This talk is about the WGR domain-containing protein from Bacillaceae and a nanobody designed against it.

Target sequence: MKRFEQMELILLPIEQGLIKIYVYGFNSKGAWGRVYAELNESNISIKGYHRKKTIIKALSKLNEKLLNKADS

Starting nanobody: EVQLVESGGGLVQAGGSLRLSCAASGFTISNYDGYWYRQAPGKEREWVAAIYDDGDTEYADSVKGRFTISRDNSKNTVYLQMNSLKPEDTAVYYCNVERDVGFFRIEDYWGQGTQVTVSS

Structure prediction before any mutation:
């Protein structure tokens, strides 16, 4: 059985730059997936079961990281 | 020493219930997303449930309505309440926690698994 064979890249331009969203998995058979989201030098990774929900959670976590700037 | 230890597995009749625990030591679990996976003999490991660090939850379709994931940060533990068990739930159940640490890196830990066997 294949794992993460396909990758989808979503580009989301915002005021601060270009968010790159990498989506792996989430096939139609109850598979889970992973989303990476990146803006400039900040990035996050999260696993989930539902594609849309996981993308939204990834963006939320990325935003939290950008507001905190703890890793600059 | 960092550890995740699963417990609560065993043999149960179909229709019965079990509660699995995943206790962390050597680190604080509250900053991590928690996951349960399972693997039956001869099958690939399957995602079962997630509880995120904000308390939101998510379930595989095969277990939704029967299983409940929860966490108790004061006990540094993630739980899986399994109700209305079926023979097809028979598997080794694995606890996994992960958090993002930047630079496309994650920090994760896995337990060694606990056997759940559901007899007909």

Every structure here was modelled, and every binding effect was judged in silico from a model's interface score rather than measured at the bench. Residues are numbered sequentially along each chain.

## Candidate 1

The first candidate carried p.Tyr52Trp and p.Asp54Trp in CDR2 and p.Phe104Leu in CDR3. It ranked worse than the starting design, which stayed on as the template. In the template, Tyr52 packed on the target's Ile46 and Lys57 and hydrogen-bonded to the backbone of Lys47, Asp54 formed a salt bridge with Lys57, and Phe104 packed on Tyr22, Tyr36, Glu38 and Asn43. The model gave no dependable pose for the candidate, so its new contacts can't be read. One likely cost was charge: tryptophan cannot replace aspartate's salt bridge to a lysine.

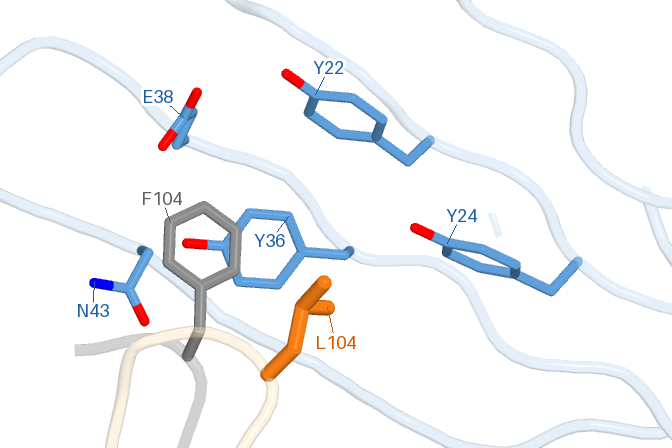
Close-up of p.Phe104Leu, with the old side chain in gray, the new one in orange and target residues Tyr22, Tyr24, Tyr36, Glu38 and Asn43 in blue. These views use one predicted model apiece and draw its polar contacts as dashes; some don't hold up in repeat predictions, and the text doesn't count them.

## Candidate 2

Next came three CDR3 edits: p.Glu98Arg, p.Phe104Glu and p.Glu107Asp. The candidate was far inferior by the score, and the template was kept. The binder's Glu98 had made salt bridges with the target's Arg34 and Lys47, while Phe104 had packed among Tyr22, Tyr36, Glu38 and Asn43. Glu107 had no steady contact to lose. Again the model was unsure of the new pose. Arginine at 98 probably brought repulsion, since it put a positive charge where the target was already positive, but the three edits can't be separated.

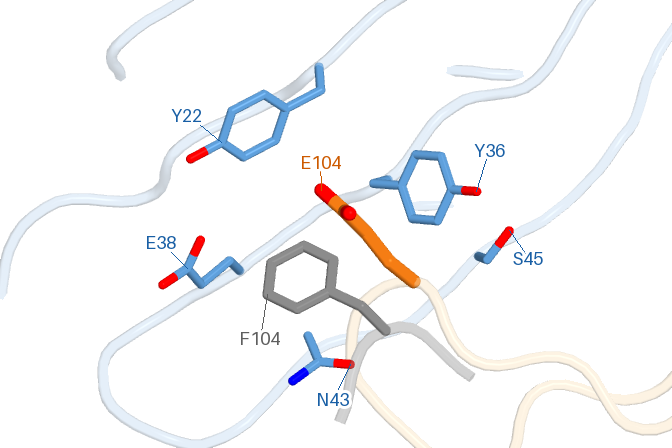
Close-up of p.Phe104Glu, laid onto the earlier design's pose, with target residues Tyr22, Tyr36, Glu38, Asn43 and Ser45.

## Candidate 3

This candidate had a single edit, p.Phe103Asn, in CDR3. It was predicted to strengthen binding, and it became the template. Before and after, residue 103 did the same job: its backbone hydrogen-bonded to the target's Asn43. The swap from a large aromatic side chain to a small polar one added no listed contact, so the contacts don't explain the gain. Because the edit came alone, though, the predicted benefit does belong to it.

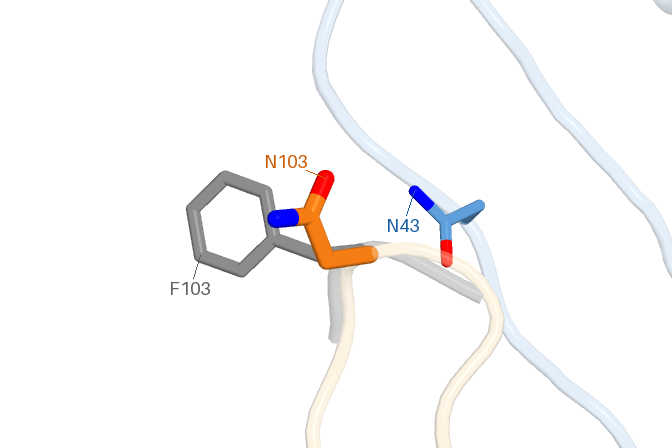
Close-up of p.Phe103Asn beside target residue Asn43.

## Candidate 4

Here the edits were p.Ala50Phe and p.Glu58Trp in CDR2, with p.Asn103Tyr in CDR3. Together they were expected to hurt binding badly, and the template did not change. Its Ala50 had no steady contact with the target. Its Glu58 hydrogen-bonded to His50, both backbone and side chain, and packed on Lys53; Asn103 kept its backbone bond to Asn43. No trustworthy pose came back for the candidate. Tryptophan can't offer glutamate's charge, but two small side chains also became bulky ones, and the blame can't be divided.

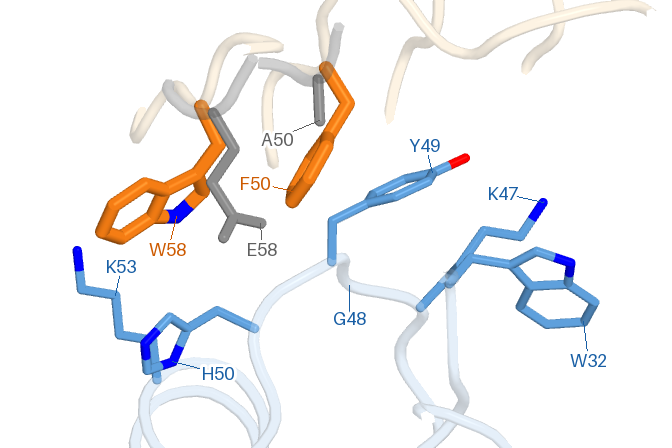
Close-up of p.Glu58Trp and p.Ala50Phe, with target residues Trp32, Lys47, Gly48, Tyr49, His50 and Lys53.

## Candidate 5

The edits were p.Asp33Leu in CDR1, p.Tyr52Ser in CDR2 and p.Asn103Val in CDR3. The result ranked far worse, so the template carried on. In it, Asp33 formed a salt bridge with the target's Lys61, Tyr52 packed on Ile46 and Lys57, and Asn103 held Asn43 through its backbone. The candidate's own pose was too uncertain to interpret. A plausible reason is that leucine gave up the charge facing Lys61 while serine gave up most of the packing surface at 52.

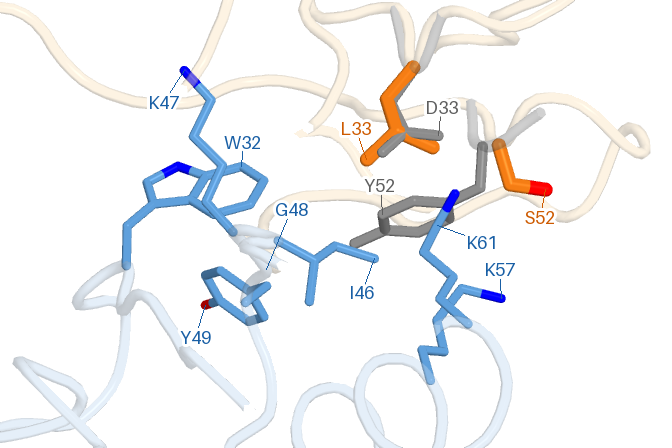
Close-up of p.Tyr52Ser and p.Asp33Leu, laid onto the earlier design's pose, with target residues Trp32, Ile46, Lys47, Gly48, Tyr49, Lys57 and Lys61.

## Candidate 6

This one combined p.Tyr52Ile and p.Glu58Leu in CDR2 with p.Gly102Thr in CDR3. It was predicted to destabilize the complex severely, and the template survived. Tyr52 had been packing on Ile46 and Lys57, Glu58 had been bonding to His50 and resting on Lys53, and Gly102 had only grazed Asn43 and Lys65. The model offered no pose worth trusting. Leucine cannot hydrogen-bond through its side chain, so the loss of Glu58's bonds to His50 may have contributed.

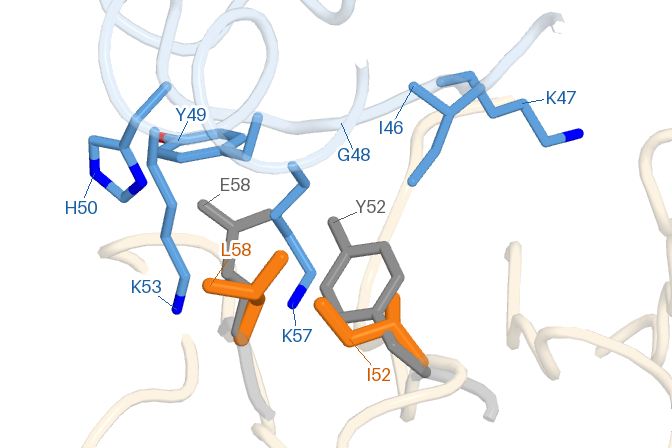
Close-up of p.Glu58Leu and p.Tyr52Ile, laid onto the earlier design's pose, with target residues Ile46, Lys47, Gly48, Tyr49, His50, Lys53 and Lys57.

## Candidate 7

Now p.Asp53Asn and p.Glu58Trp in CDR2 were joined by p.Phe104Gly in CDR3. The trio ranked better and became the new template. Asn53 replaced a salt bridge to the target's Lys61 with a hydrogen bond. Trp58 gave up the bonds to His50 and packed on Lys53, Thr54 and Lys57. Gly104 shed most of phenylalanine's contacts, leaving only a light touch on Tyr36 and Asn43. Elsewhere, Asn103 gained a further hydrogen bond to Asn43, while Asp56 lost its salt bridge to Lys53. Trp58's broad surface may have helped, but no single edit can take the credit.

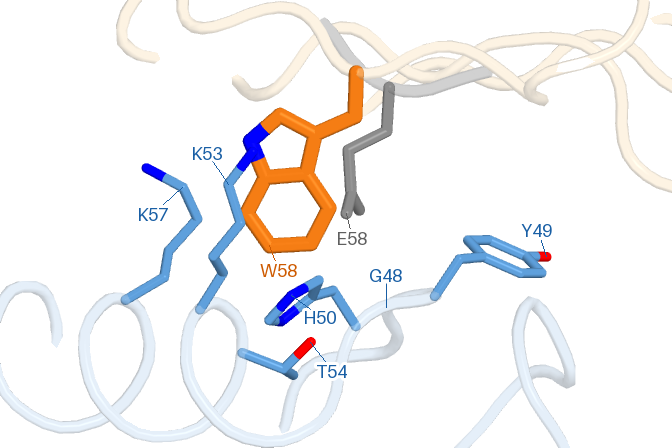
Close-up of p.Glu58Trp, with target residues Gly48, Tyr49, His50, Lys53, Thr54 and Lys57.

## Candidate 8

A lone edit followed in CDR3: p.Asp100Gly. It was expected to hurt binding a great deal, and the template stood. Asp100 had packed on the target's Ile44, hydrogen-bonded to the backbone of Ser45 and formed a salt bridge with Lys65. Gly100 had no steady contact at all. The pose shifted too, and Tyr35 and Tyr37 lost their contacts with Tyr49. Glycine has no side chain to carry a charge, which probably accounts for much of the drop, and here no other edit shares the blame.

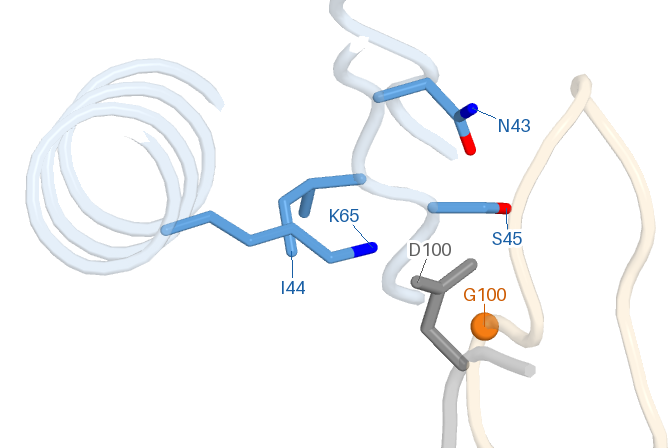
Close-up of p.Asp100Gly, with target residues Asn43, Ile44, Ser45 and Lys65.

## Candidate 9

The edits were p.Ala50Phe in CDR2 and p.Val101Lys and p.Asn103Tyr in CDR3. The candidate was inferior by the score, and the template was retained. Some contacts did improve on paper: Phe50 packed on the target's Gly48 and Tyr49, and Tyr103 packed on Asn43 while keeping the backbone bond there. Residue 101 touched nothing steadily, before or after. Against that, Tyr35 lost its hydrogen bond to the backbone of Lys47, and both Tyr35 and Tyr37 stopped packing on Tyr49. Those losses may have outweighed the new aromatic packing.

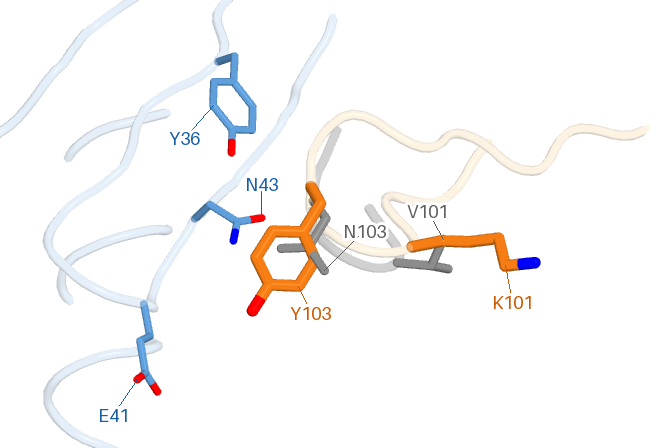
Close-up of p.Asn103Tyr and p.Val101Lys, with target residues Tyr36, Glu41 and Asn43.

## Candidate 10

This candidate paired p.Ala50Phe and p.Asn53Asp in CDR2 with p.Asn103Tyr in CDR3. It ranked far worse, leaving the template in place. Phe50 again packed on Gly48 and Tyr49, and Tyr103 on Asn43. Asp53 turned the hydrogen bond to the target's Lys61 into a salt bridge. Yet Tyr35 lost its bond to the backbone of Lys47, Tyr37 its packing on Tyr49, and Trp58 its packing on Thr54. The larger side chains may have disturbed their neighbors, though the contacts don't account for so large a drop.

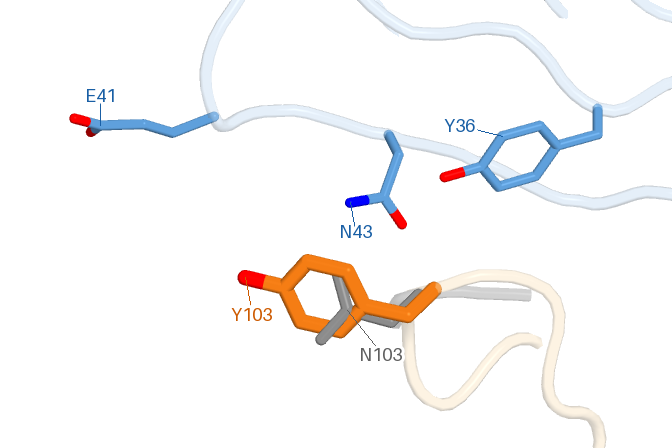
Close-up of p.Asn103Tyr, with target residues Tyr36, Glu41 and Asn43.

## Candidate 11

Here p.Ala50Phe in CDR2 came with p.Asn103Tyr and p.Asp108Glu in CDR3. The set was predicted to weaken binding strongly, and the template remained. Phe50 and Tyr103 made the same new contacts as before, with Gly48 and Tyr49 and with Asn43. The losses were familiar as well: Tyr35 from the backbone of Lys47, Tyr37 from Tyr49 and Trp58 from Thr54. Residue 108 had no steady contact in either form, and it kept its negative charge, so the contacts give no reason to single it out.

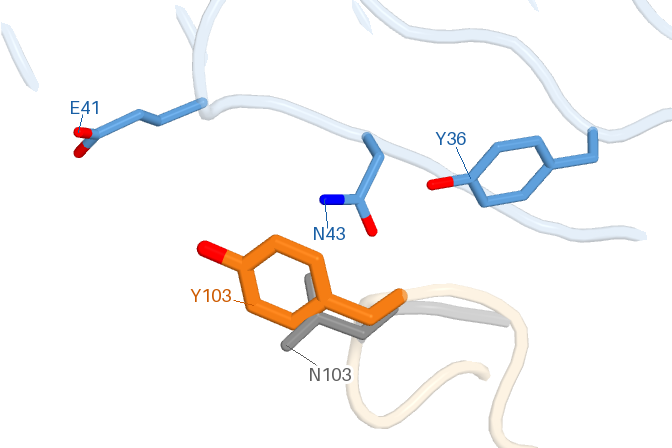
Close-up of p.Asn103Tyr beside target residues Tyr36, Glu41 and Asn43.

## Candidate 12

The next edits were p.Tyr52Phe in CDR2 and p.Gly102Asp and p.Gly104Ala in CDR3. This candidate was far inferior by the score, and the template held. Tyr52 had been bonding to the backbone of Lys47 and packing on Lys57; the two glycines had only brushed the target, Gly102 at Asn43 and Gly104 at Tyr36 and Asn43. The modelled pose was too doubtful to show what replaced them. Phenylalanine keeps the ring but lacks the hydroxyl, so a lost hydrogen bond at 52 is one likely contributor among three edits.

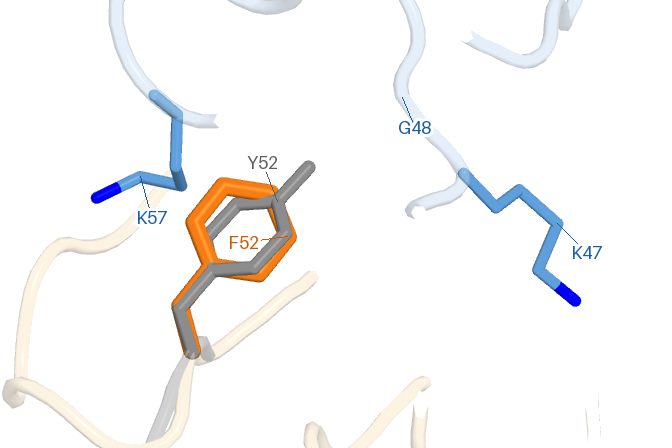
Close-up of p.Tyr52Phe, laid onto the earlier design's pose, with target residues Lys47, Gly48 and Lys57.

## Candidate 13

This candidate carried p.Tyr35Ser in CDR1, p.Ala50Phe in CDR2 and p.Asn103Tyr in CDR3. It was predicted to stabilize the complex, and it took over as the template. Ser35 had no steady contact, where Tyr35 had bonded to the backbone of Lys47 and packed on Lys47 and Tyr49. Phe50 now packed on those same two target residues. Tyr103 packed on Asn43, Trp47 gained a hydrogen bond to Tyr49, and Trp58 reached Tyr49 and His50. Asp33 lost its salt bridge to Lys61, and Tyr37 its contacts with Tyr49. Perhaps the small serine made room for Phe50, but the edits were never tested singly on this template's predecessor.

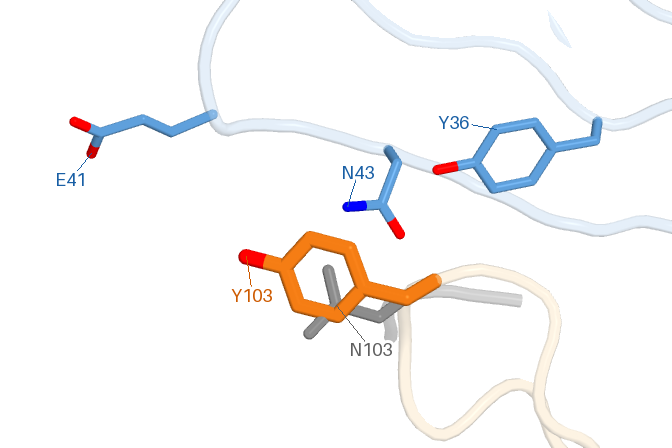
Close-up of p.Asn103Tyr in this candidate, with target residues Tyr36, Glu41 and Asn43.

## Candidate 14

One edit was made in CDR2: p.Asn53Asp. It ranked about level with the template, which was therefore kept. Asn53 had hydrogen-bonded to the target's Lys61, and Asp53 formed a salt bridge with the same lysine. Both side chains are polar and similar in size, so either could plausibly serve this lysine, and the added charge brought no clear predicted benefit.

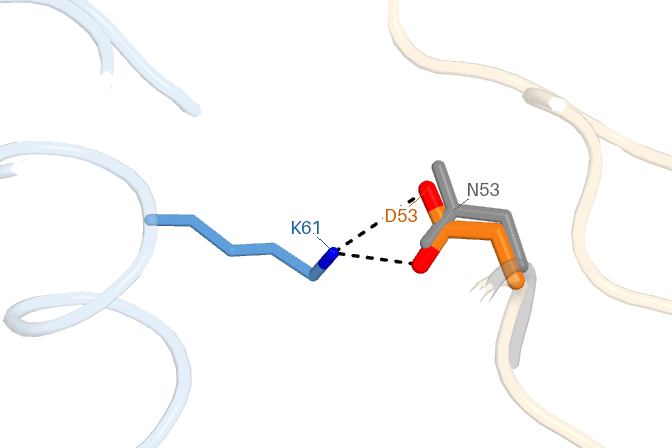
Close-up of p.Asn53Asp beside target residue Lys61.

## Candidate 15

All three edits fell in CDR2: p.Phe50Ile, p.Tyr52Trp and p.Asp54Tyr. They were expected to hurt binding heavily, and the template stayed. Phe50 had packed on the target's Lys47 and Tyr49, Tyr52 had packed on Lys47 and Lys57 and bonded to the backbone of Lys47, and Asp54 had held Lys57 in a salt bridge. The new pose could not be relied on. Tyrosine at 54 lacks aspartate's negative charge, a probable loss opposite a lysine, though not a proven sole cause.

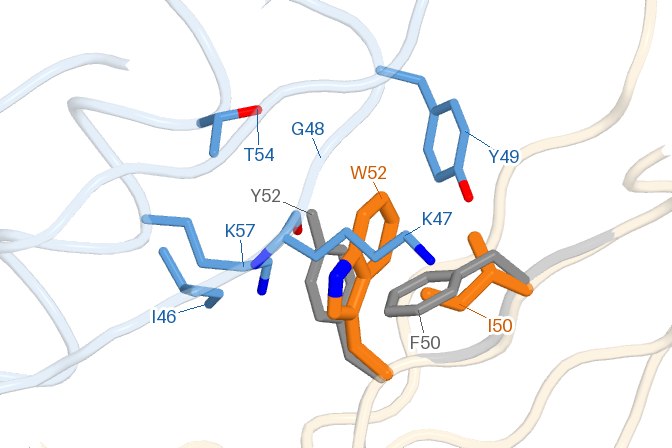
Close-up of p.Tyr52Trp and p.Phe50Ile, laid onto the earlier design's pose, with target residues Ile46, Lys47, Gly48, Tyr49, Thr54 and Lys57.

## Candidate 16

This set was p.Asp54Ala and p.Asp56Gly in CDR2, plus p.Tyr103Phe in CDR3. It ranked far worse, and the template was unchanged. Asp54 and Asp56 had both formed salt bridges with the target's Lys57, and Tyr103 had packed on Asn43 as well as bonding through its backbone. The model reached no firm pose. Removing two negative charges that faced one lysine is the likeliest harm, with the part played by Phe103 left open.

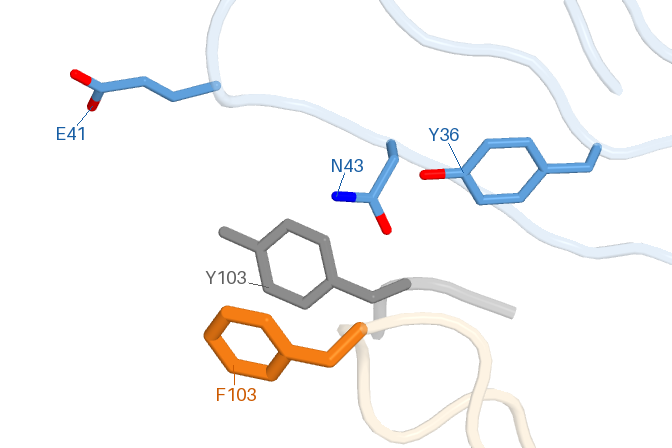
Close-up of p.Tyr103Phe, laid onto the earlier design's pose, with target residues Tyr36, Glu41 and Asn43.

## Candidate 17

The edits were p.Phe50Tyr and p.Tyr52Phe in CDR2 and p.Asp100Phe in CDR3. The candidate was predicted to weaken binding greatly, so the template continued. The binder settled in a different pose: Tyr50 packed on the target's Phe4 and Trp32, Phe52 on Trp32, Arg34 and Lys47, and Phe100 on Phe4, Tyr24 and Arg34. Asp100's salt bridge to Lys65 and its bond to the backbone of Ser45 were gone. Phenylalanine cannot supply that charge, which may be part of why the original site was abandoned.

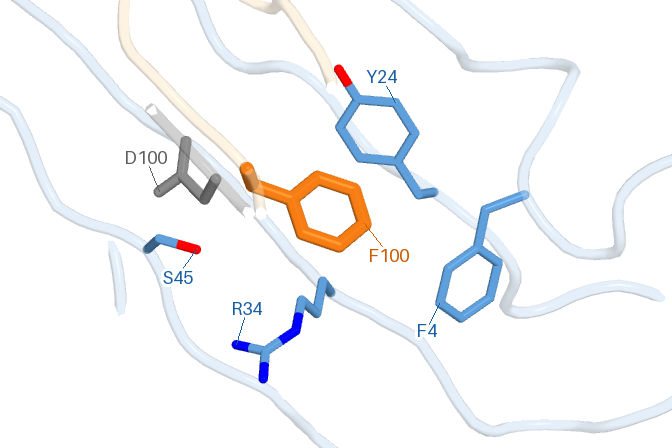
Close-up of p.Asp100Phe, with the old binder laid onto the new pose and target residues Phe4, Tyr24, Arg34 and Ser45.

## Candidate 18

Here p.Tyr52Asp and p.Asp54Glu in CDR2 accompanied p.Asp100Ser in CDR3. By the score it was far inferior, and the template was kept. The contacts at stake were Tyr52's with Lys47 and Lys57, Asp54's salt bridge with Lys57, and Asp100's with Ile44, Ser45 and Lys65. The candidate's pose was not dependable. Serine is polar but uncharged, so it could not have preserved the salt bridge to Lys65; aspartate at 52 also gave up an aromatic ring.

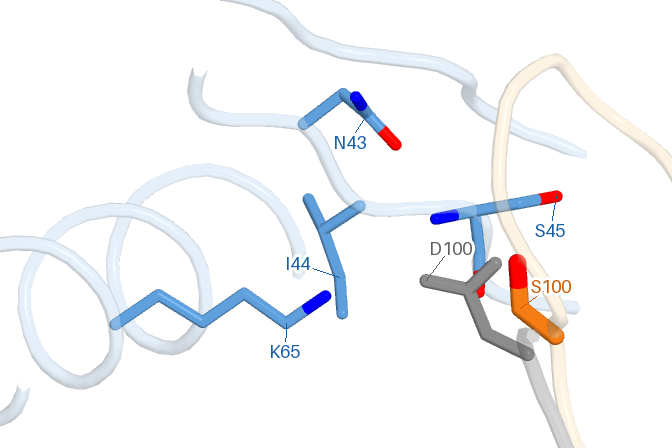
Close-up of p.Asp100Ser, laid onto the earlier design's pose, with target residues Asn43, Ile44, Ser45 and Lys65.

## Candidate 19

This candidate combined p.Asp54Glu in CDR2 with p.Gly102Arg and p.Ile106Gln in CDR3. It was predicted to destabilize the complex markedly, and the template was not replaced. Glu54 kept the salt bridge to the target's Lys57 and added one to Lys61. Gln106 still packed on Arg34 and gained a hydrogen bond to Tyr36, while Arg102 just grazed Tyr36. But Asp100 lost its packing on Ile44 and its salt bridge to Lys65, and Tyr103 lost its backbone bond to Asn43. The bulky, charged Arg102 may have disturbed this stretch of CDR3, though Gln106 could have done so too.

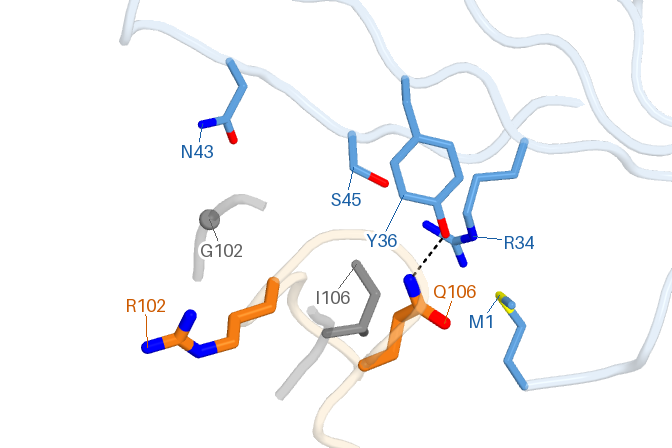
Close-up of p.Ile106Gln and p.Gly102Arg, with target residues Met1, Arg34, Tyr36, Asn43 and Ser45.

## The best design

Candidate 13 finished as the overall best, ranking far better than the starting design. It carried Ser35, Phe50, Asn53, Trp58, Tyr103 and Gly104, and its predicted interface was held with moderate confidence.

Final nanobody: EVQLVESGGGLVQAGGSLRLSCAASGFTISNYDGSWYRQAPGKEREWVAFIYNDGDTWYADSVKGRFTISRDNSKNTVYLQMNSLKPEDTAVYYCNVERDVGYGRIEDYWGQGTQVTVSS

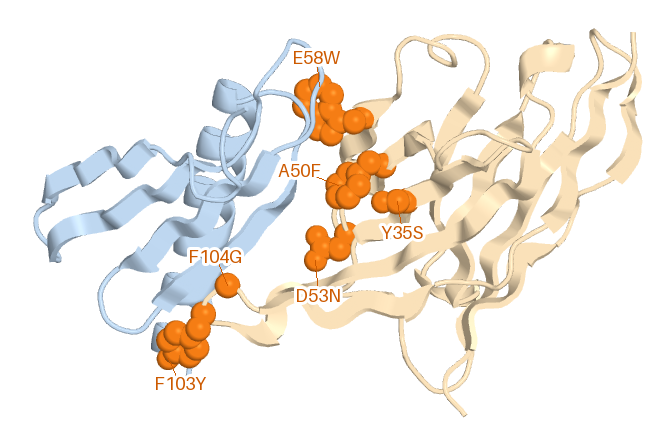
The whole final complex, with the target in pale blue, the binder in pale orange and the side chains that differ from the start as orange spheres.

## What this target wants from a binder

The predictions favor acids facing the target's lysines. Asp100 is the clearest case: glycine alone there was heavily penalized, and phenylalanine and serine did no better in company. Asp54 and Asp56 both met Lys57, and every set that changed either one ranked worse. Even glutamate at 54, which kept the salt bridge in one model, came with losses elsewhere. Glu98 faced Arg34, and a positive residue there looks unwise. At 53, asparagine and aspartate served Lys61 about equally well.

Tyrosine is the safest choice at 52, where it combined packing with a hydrogen bond to the backbone of Lys47. Tryptophan, phenylalanine, isoleucine, serine and aspartate all appeared in losing sets, though never alone.

Aromatic residues at 50, 58 and 103 are favored only in the right setting. Trp58 failed in one set and succeeded in another. Phe50 with Tyr103 failed beside Tyr35 and succeeded with Ser35, so these positions are best designed together. At 103, asparagine beat phenylalanine outright in the original background, and the backbone bond to Asn43 is worth protecting.

Finally, the predictions favor leaving Gly102 alone, since threonine, aspartate and arginine there all came in losing sets, and keeping Gly104 small. Those last two lessons rest on combined edits and deserve single-edit tests.